The target was the polymerase nucleotidyl transferase domain-containing protein from Brevibacterium.

Target sequence: MRSEAESEMLRLVRSHASELIDSLAELGGRDISVFGSVARGEDGPDSDVDLLVDLDESVGLFRLLEMRAVAEQILGRKVDVIPRRDLKAEVLEAALLDEYRL

Starting antibody Fv, numbered sequentially along each chain: VH: QVQLQQPGAELVKPGASVKLSCKASGYTFTDYAMNWVKQRPGQGLEWIGNVFVRTLIINYNEKFKNKATLTVDTSSSTAYMQLSSLTSDDSAFYYCVRSENDTLAYWGQGTLVTVSA VL: EIVMTQAAPSVPVTPGESVSISCRSSKSLLYINGYTYLNWFLQRPGQSPQLLIYRVSNRFSGVPDRFSGSGSETAFTLRTSRVEAEDVGVYYCMQTLEFPFTFGSGTKLELK

Backbone model:
């Protein structure tokens, strides 16, 4: 079990959750979660933030690149934005066990 | 119908700046990225950068980040590219290009910039 | 940055022939979503470029079905059957997987 006291990065993401949700929704991204090292409390000061999202049907790569850039602007650090539908089943299952839903 | 209107030509002196315009119509300007592409006469194509118009996020090809400045005016549906410190190497066609299908789908007719003393 | 290579600078053709134009990328253009982000453009003399094919094999609206694209990851081919006079021009491949977007050097299709 990860300690919430050890994840300063998760606290940063939570403090911006409303802005992230609203901004990504305008671009076609829904149901945002944090996963990976930040969600597990294993992040270091240089860790990327990994976000899982659901995409509207029409969202292509350019809109996904735009989502990443918006999230990086909001959080002040590198962010990966990864559609849930694009993860292999095994990777998705692992991510869902650790995810922090916004 | 998507249309991107560009002036046909600009004649400029070395060392000056020029601001190229691209007037968009036939679609919702803020829904799509606007790209800029350089083509020297008789030569190939180079992507300069783009603006994601909704968010005003700008991405530059590193080769051009000290040459080109991209802006938009959403009230007039117009994209701009300013080229600074012009040299003969900047003499080229410059196209604005609206994205679609994650590629460069709709091209303006281009502006020929000629840099001459 | 991704280097796009079109080895043939020109291809002479006779009207009515079929022709193929090749393009290679310095890295895979396959993205995790299963799509490959390779595009083809035609620039006819005196005109701006026009999109022909996106994501390897999808014809853009209004493009004749004699144009087709194929390939995978790093190696791509544009084919046009029964070449017409209006098909003369320079063909460019281009990747949109990552910034900066990059073009091949072009392959000129010339009538003999």
């Amino acid at each position: 079990m990860r300690s919430e006291a050890e994840s300063e990065m998760l606290r940063l993401v939570r403090s911006h959750a409303s802005e992230l949700i609203d901004s990504l929704a305008e671009l076609g991204g829904r149901d945002i979660s944090v996963f990976g090292s930040v969600a597990r409390g294993e992040d270091g000061p240089d860790s990327d933030v990994d976000l899982l999202v659901d995409l509207d049907e029409s969202v292509g790569l350019f809109r996904l690149l735009e989502m990443r850039a918006v999230a990086e602007q909001i959080l002040g650090r590198k962010v990966d934005v990864i559609p849930r539908r694009d993860l292999k089943a095994e990777v998705l299952e692992a991510a869902l066990l650790d995810e922090y839903r916004l | 119908q998507v249309q991107l209107q560009q002036p046909g030509a600009e004649l400029v002196k070395p060392g000056a700046s020029v601001k190229l315009s691209c007037k968009a119509s036939g679609y919702t300007f803020t829904d799509y990225a606007m790209n800029w592409v350089k083509q020297r006469p008789g030569q190939g194509l180079e992507w300069i950068g783009n603006v994601f118009v909704r968010t005003l996020i700008i991405n530059y090809n590193e080769k051009f980040k000290n040459k080109a400045t991209l802006t938009v005016d959403t009230s007039s549906s117009t994209a701009y590219m300013q080229l600074s410190s012009l040299t003969s190497d900047d003499s080229a066609f410059y196209y604005c290009v609206r994205s679609e299908n994650d590629t460069l789908a709709y091209w303006g007719q281009g502006t020929l910039v000629t840099v001459s003393a | 940055e991704i280097v796009m290579t079109q080895a043939a600078p020109s291809v002479p053709v006779t009207p009515g022939e079929s022709v193929s134009i090749s393009c290679r990328s310095s890295k895979s253009l396959l993205y995790i979503n299963g799509y490959t982000y390779l595009n083809w453009f035609l620039q006819r003399p005196g005109q701006s470029p026009q999109l022909l094919i996106y994501r390897v094999s999808n014809r853009f609206s209004g493009v004749p079905d004699r144009f087709s694209g194929s390939g995978s990851e790093t190696a791509f081919t544009l084919r046009t059957s029964r070449v017409e006079a209006e098909d003369v021009g320079v063909y460019y491949c281009m990747q949109t997987l990552e910034f900066p977007f990059t073009f091949g050097s072009g392959t000129k299709l010339e009538l003999k």

Nothing was tested experimentally, and all structures and binding effects are model predictions.

The first round changed heavy Asp102 to Thr. The aspartate had packed against target Gly60, Leu61 and Phe62 and hydrogen-bonded to the backbone of the latter two. The variant was far inferior by the score and had no reliable pose. Those target residues lie where a helix begins, and its exposed amides probably suited a carboxylate better than a short, neutral side chain.

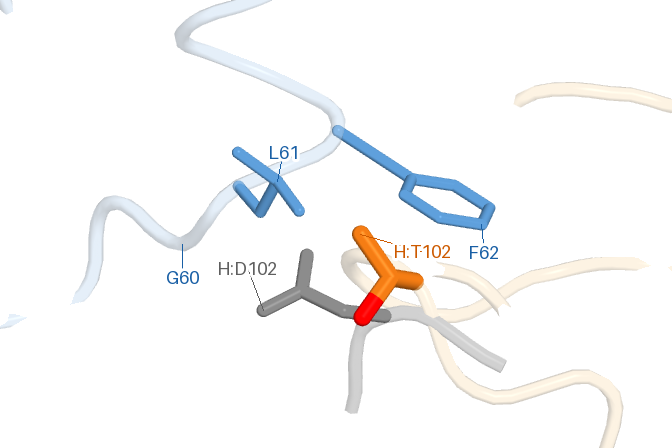
Heavy Asp102 to Thr overlaid on the earlier pose, with the old side chain gray, the new one orange, and target Gly60, Leu61 and Phe62 blue. These views use one predicted model apiece and draw its polar contacts as dashes; the description keeps to bonds found in a majority of the models.

Round two combined heavy Ile57 to Met, light Leu97 to Asn and light Phe101 to Leu. These had respectively contacted target Ala69 and Val70, grazed Leu61, and packed against Phe62. Binding was predicted to be weaker, and the variant could not be placed with confidence. Disturbed hydrophobic packing was a plausible cause, though no single substitution could be blamed.

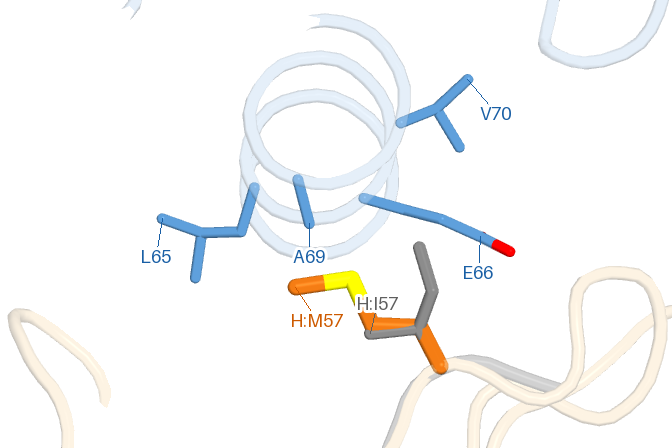
Heavy Ile57 to Met overlaid on the earlier pose, near target Ala69 and Val70.

Round three changed light Asn33 to Ile and light Phe99 to Tyr. The asparagine had only brushed target Asp86, while the phenylalanine lay against target Leu65. The pair was predicted to stabilize the complex greatly, giving a new working design. Light Ile33 packed against target Pro83 and Asp86, light Ile32 reached target Leu87, and the tyrosine kept the Leu65 contact. Broader packing along the target loop may have helped, but the two effects were not separated.

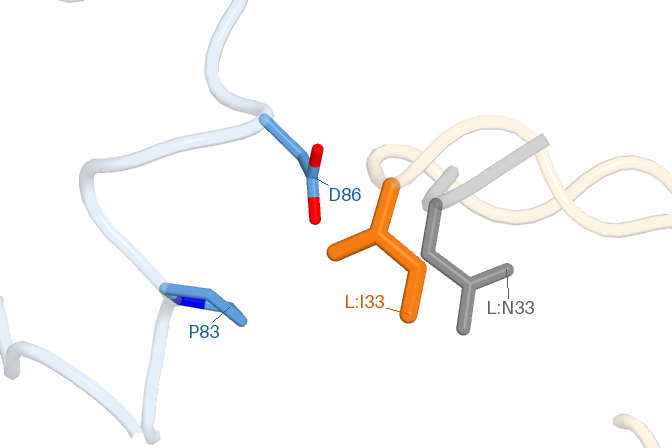
Light Asn33 to Ile beside target Pro83 and Asp86.

In round four, light Tyr37 to Gly removed a ring that rested on target Leu61. The result was inferior by the score. Glycine made no lasting contact, and packing elsewhere on target Leu65 and Leu87 disappeared. Heavy Asp102 gained contacts, but these apparently did not compensate for uncovering a hydrophobic side chain.

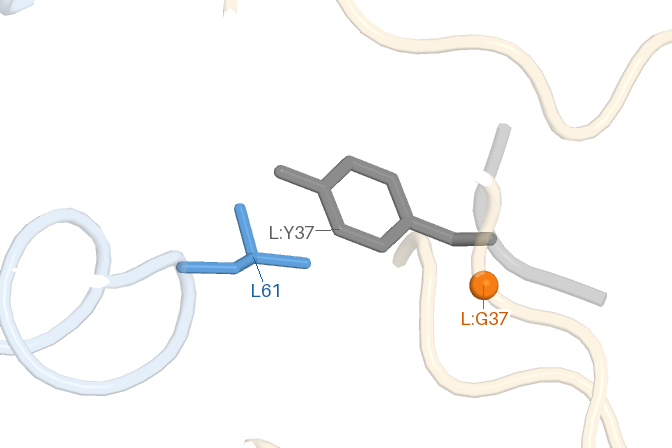
Light Tyr37 to Gly beside target Leu61.

Round five changed heavy Asn101 to Arg, at a CDR-H3 position with no stable target contact. This variant was predicted to bind more tightly and became the working design. The arginine hydrogen-bonded to the backbone of target Glu57, Ser58 and Val59 and packed against Gly60, while its own backbone bonded to that of Leu61 and Phe62. Its reach and multiple donors probably outweighed repulsion from nearby target Arg85.

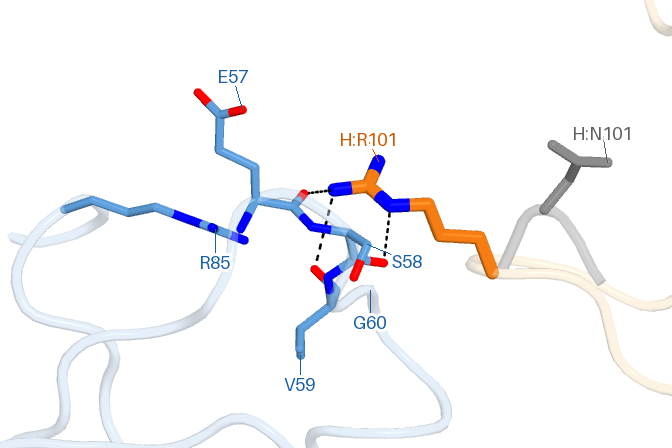
Heavy Asn101 to Arg with target Glu57, Ser58, Val59, Gly60 and Arg85.

Round six tried heavy Asp102 to Asn, where the aspartate packed against target Leu61 and bonded to its backbone. The substitution was predicted to destabilize the complex severely. Asparagine retained the hydrogen bond, but the pose shifted and heavy Arg101 lost its hold on target Val59 and Gly60. Since the two side chains are nearly the same shape, this result, like that for threonine, suggested that the negative charge mattered.

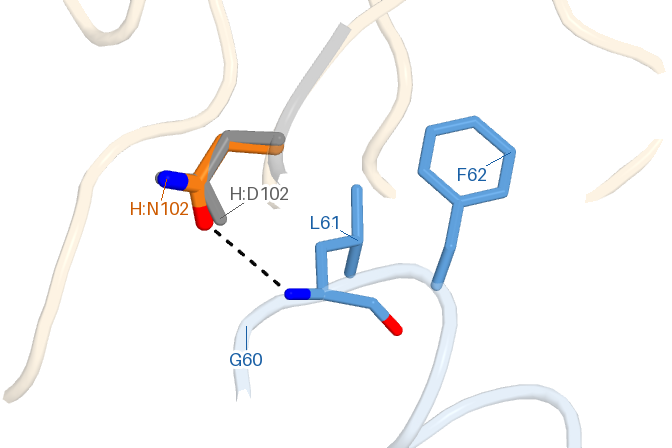
Heavy Asp102 to Asn with target Gly60, Leu61 and Phe62.

Round seven changed heavy Ala33 to Val, Thr55 to Ser and Ser99 to Leu. The alanine had skimmed target Phe62 and the serine had packed against it, while the threonine bonded to target Glu66 and touched Val70. Much weaker binding was predicted, with no dependable pose. Two larger side chains may have crowded Phe62, and the loss of threonine's methyl group may have loosened the packing.

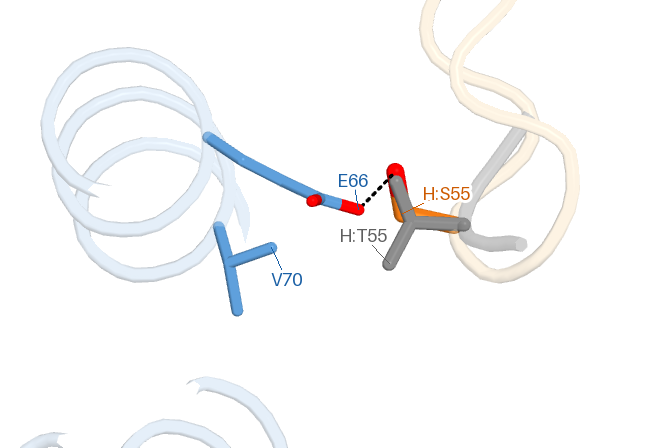
Heavy Thr55 to Ser near target Glu66 and Val70.

Round eight paired light Tyr31 to Phe with light Tyr99 to Val, replacing rings that contacted target Leu64 and Leu65, respectively. The score placed this variant below the working design. The phenylalanine only grazed target Leu61 and Leu64, and the valine, probably too short, made no persistent contact. Light Ile33 also traded target Leu87 and Lys88 for Pro83.

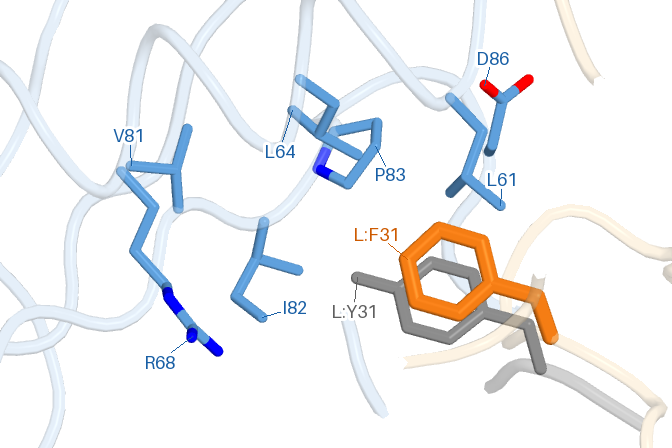
Light Tyr31 to Phe among target Leu61, Leu64, Arg68, Pro83 and Asp86.

Round nine introduced heavy Phe52 to Trp, heavy Thr55 to Tyr and light Ile32 to Val. The phenylalanine had contacted target Phe62, Leu65 and Glu66, the threonine Glu66 and Val70, and the isoleucine Ile82. The combination was far inferior by the score, and its placement was uncertain. The two bulkier CDR-H2 residues may not have fitted against the target helix.

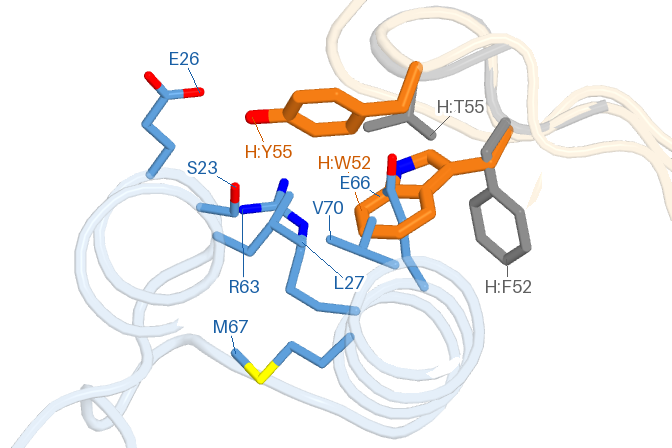
Heavy Thr55 to Tyr and Phe52 to Trp overlaid on the earlier pose, near target Leu27, Arg63, Glu66 and Val70.

Round ten changed light Tyr31 to Phe and light Tyr99 to Phe, removing the hydroxyls from the rings on target Leu64 and Leu65. Predicted binding weakened. Light Phe99 held its contact, but light Phe31 merely brushed target Leu64 and Arg68, and light Ile33 again left target Leu87 and Lys88. The recurring shift suggested that light Tyr31 helped position CDR-L1, although position 99 had changed both times too.

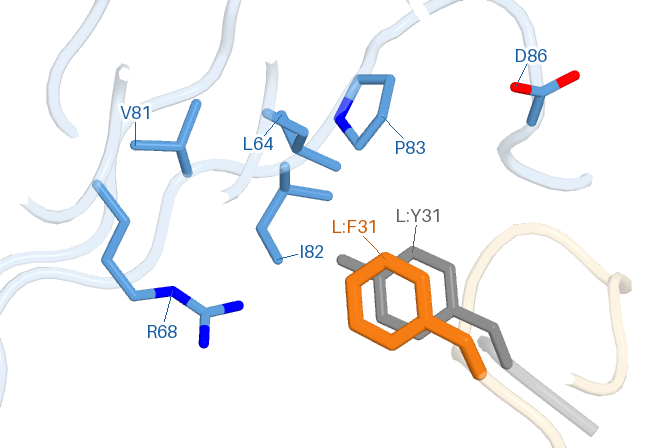
Light Tyr31 to Phe near target Leu64, Arg68, Pro83 and Asp86.

Round eleven combined heavy Val53 to Pro, light Ile32 to Leu and light Leu97 to Val. Only the isoleucine had a consistent target contact, with Ile82. Superior by the score, this variant became the working design. Light Leu32 and Tyr31 now packed against target Asp86, while heavy Phe52 lost target Leu65 and the other two new residues made no steady contact. A better-seated CDR-L1 or a stiffer CDR-H2 might have contributed, but the contacts did not settle the cause.

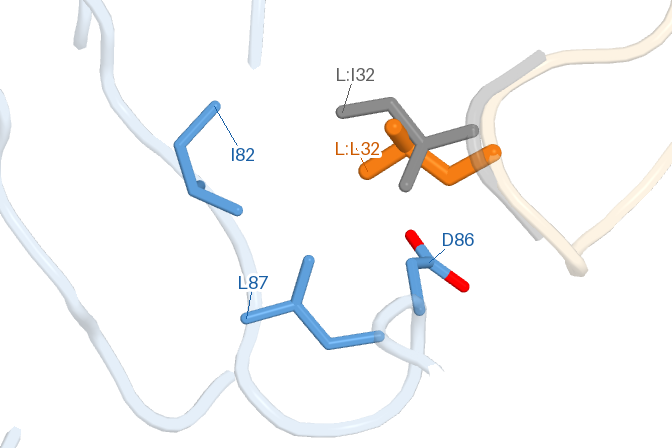
Light Ile32 to Leu with target Ile82, Asp86 and Leu87.

Round twelve changed heavy Arg101 to Asn, light Ile33 to Asn and light Tyr99 to Phe, restoring three starting residues. The arginine had bonded along the target backbone around Gly60, the isoleucine had engaged target Asp86 through Lys88, and the tyrosine had covered Leu65. The complex was predicted to be much less stable. Heavy Asn101 made no lasting contact, light Asn33 reached only target Pro83 and Asp86, and light Phe99 stayed on Leu65. Loosening the grip on both target loops was the likely cost.

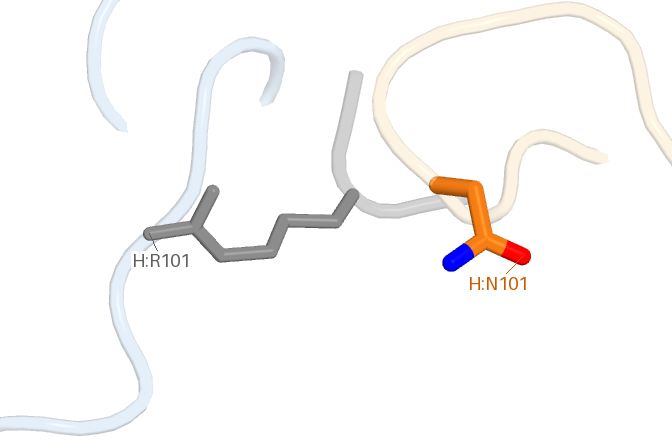
Heavy Arg101 to Asn, with the earlier binder overlaid on the new pose and no target residue near enough to draw.

Round thirteen made three light-chain substitutions: Leu32 to Ile, Gly34 to Asp and Tyr37 to His. The leucine had packed against target Asp86, the glycine had grazed it, and the tyrosine had rested on Leu61. Predicted binding was essentially unchanged, and the working design was retained. Contacts with Asp86 thinned, while heavy Asp31 gained a backbone hydrogen bond with target Arg63. Histidine still packed against Leu61, suggesting that a smaller ring could do what glycine had not.

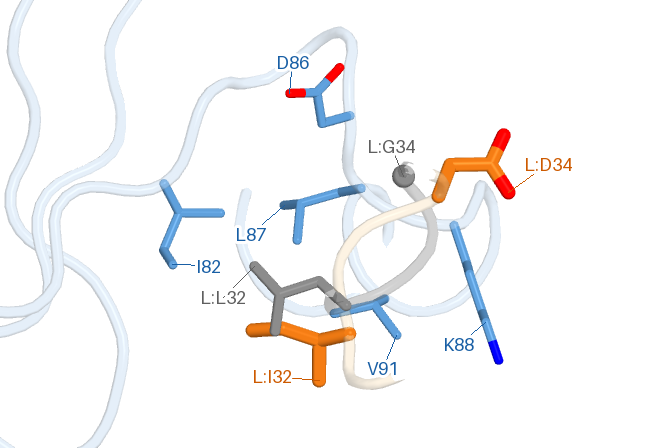
Light Leu32 to Ile and Gly34 to Asp near target Ile82, Asp86, Leu87 and Lys88, with the earlier binder overlaid on the new pose.

Round fourteen changed light Tyr99 to Ile and light Phe101 to Val. Both rings had contacted target Leu65, and the phenylalanine also met Phe62. This variant was predicted to bind far more weakly. Neither replacement kept a stable contact, and light Tyr31 lost target Leu64 and Asp86. Hydrophobicity alone seemed insufficient without the reach of an aromatic ring.

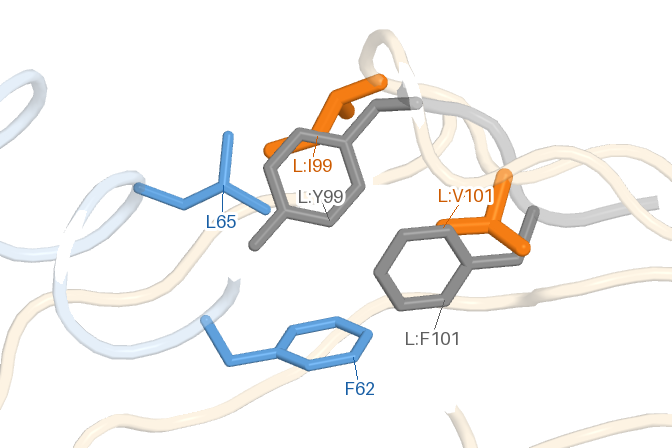
Light Phe101 to Val and Tyr99 to Ile facing target Phe62 and Leu65.

Round fifteen combined heavy Phe52 to His, light Leu32 to Trp and light Tyr37 to Glu. The original residues had packed against target Phe62 and Glu66, Asp86, and Leu61, respectively. The variant proved far inferior by the score, and no trustworthy pose emerged. Polar groups against hydrophobic surface, or excess bulk in CDR-L1, could have been responsible.

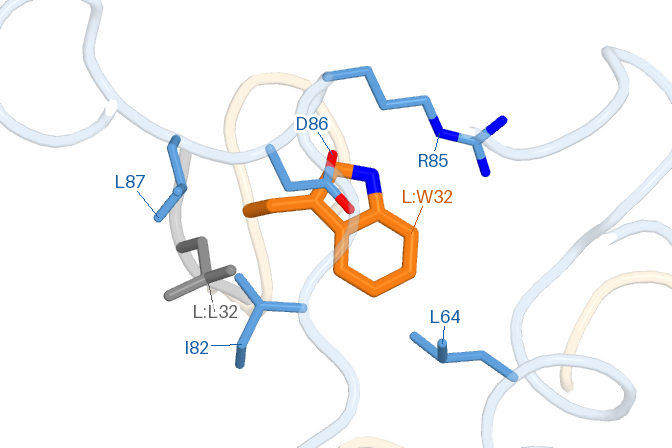
Light Leu32 to Trp overlaid on the earlier pose, near target Leu64, Ile82, Asp86 and Leu87.

Round sixteen changed light Leu32 to Ala and light Tyr99 to Phe, residues that contacted target Asp86 and Leu65, respectively. Together they were predicted to destabilize the complex. The phenylalanine kept its contact, but alanine only skimmed target Leu64 and Asp86, and light Tyr31 moved from those residues to target Leu61 and Arg68. The shorter side chain may have left CDR-L1 less well supported.

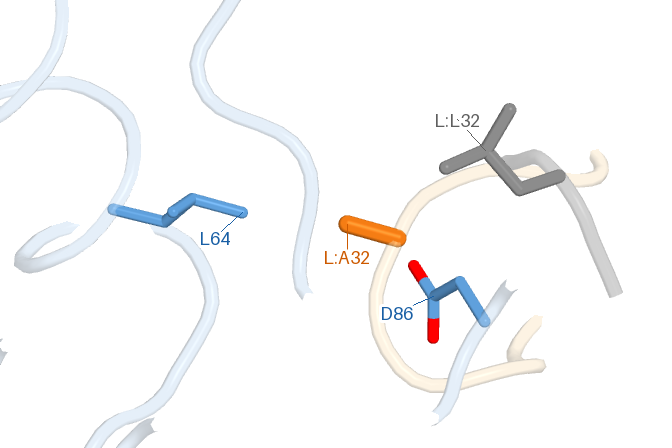
Light Leu32 to Ala near target Leu64 and Asp86, with the earlier binder overlaid on the new pose.

The best design overall was that of round eleven, which carried heavy Pro53 and Arg101 and light Leu32, Ile33, Val97 and Tyr99. It was far superior to the start by the score, with a confidently predicted interface.

Final sequence: VH: QVQLQQPGAELVKPGASVKLSCKASGYTFTDYAMNWVKQRPGQGLEWIGNVFPRTLIINYNEKFKNKATLTVDTSSSTAYMQLSSLTSDDSAFYYCVRSERDTLAYWGQGTLVTVSA VL: EIVMTQAAPSVPVTPGESVSISCRSSKSLLYLIGYTYLNWFLQRPGQSPQLLIYRVSNRFSGVPDRFSGSGSETAFTLRTSRVEAEDVGVYYCMQTVEYPFTFGSGTKLELK

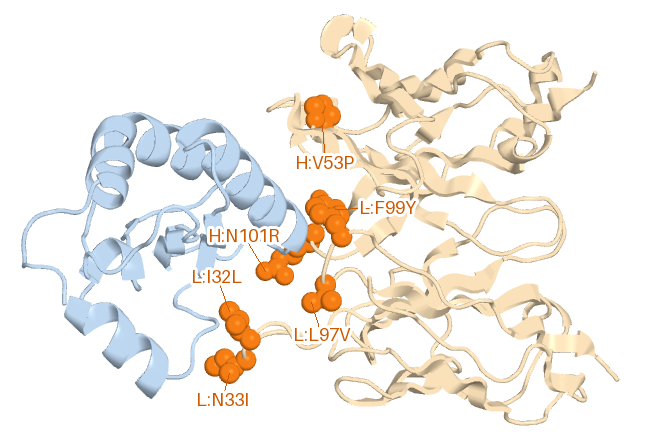
The final complex, with the target pale blue, the binder pale orange and side chains differing from the start as orange spheres.

The predictions favored covering the target's hydrophobic Leu61, Phe62, Leu64 and Leu65 with aromatic rings at heavy 52 and light 31, 37, 99 and 101. At the start of that helix, they favored a negatively charged heavy Asp102, with heavy Arg101 donating hydrogen bonds to the preceding loop's backbone; single substitutions supported both choices. Evidence from combined changes favored medium-sized aliphatic residues at light 32 and 33 against target Asp86 through Lys88, and keeping heavy Thr55 and Ile57 along target Glu66 through Val70. The changes to avoid were neutralizing heavy 102, replacing the light-chain rings with small or aliphatic residues and, less certainly, removing the hydroxyl of light Tyr31 or adding bulk around target Phe62 and Glu66.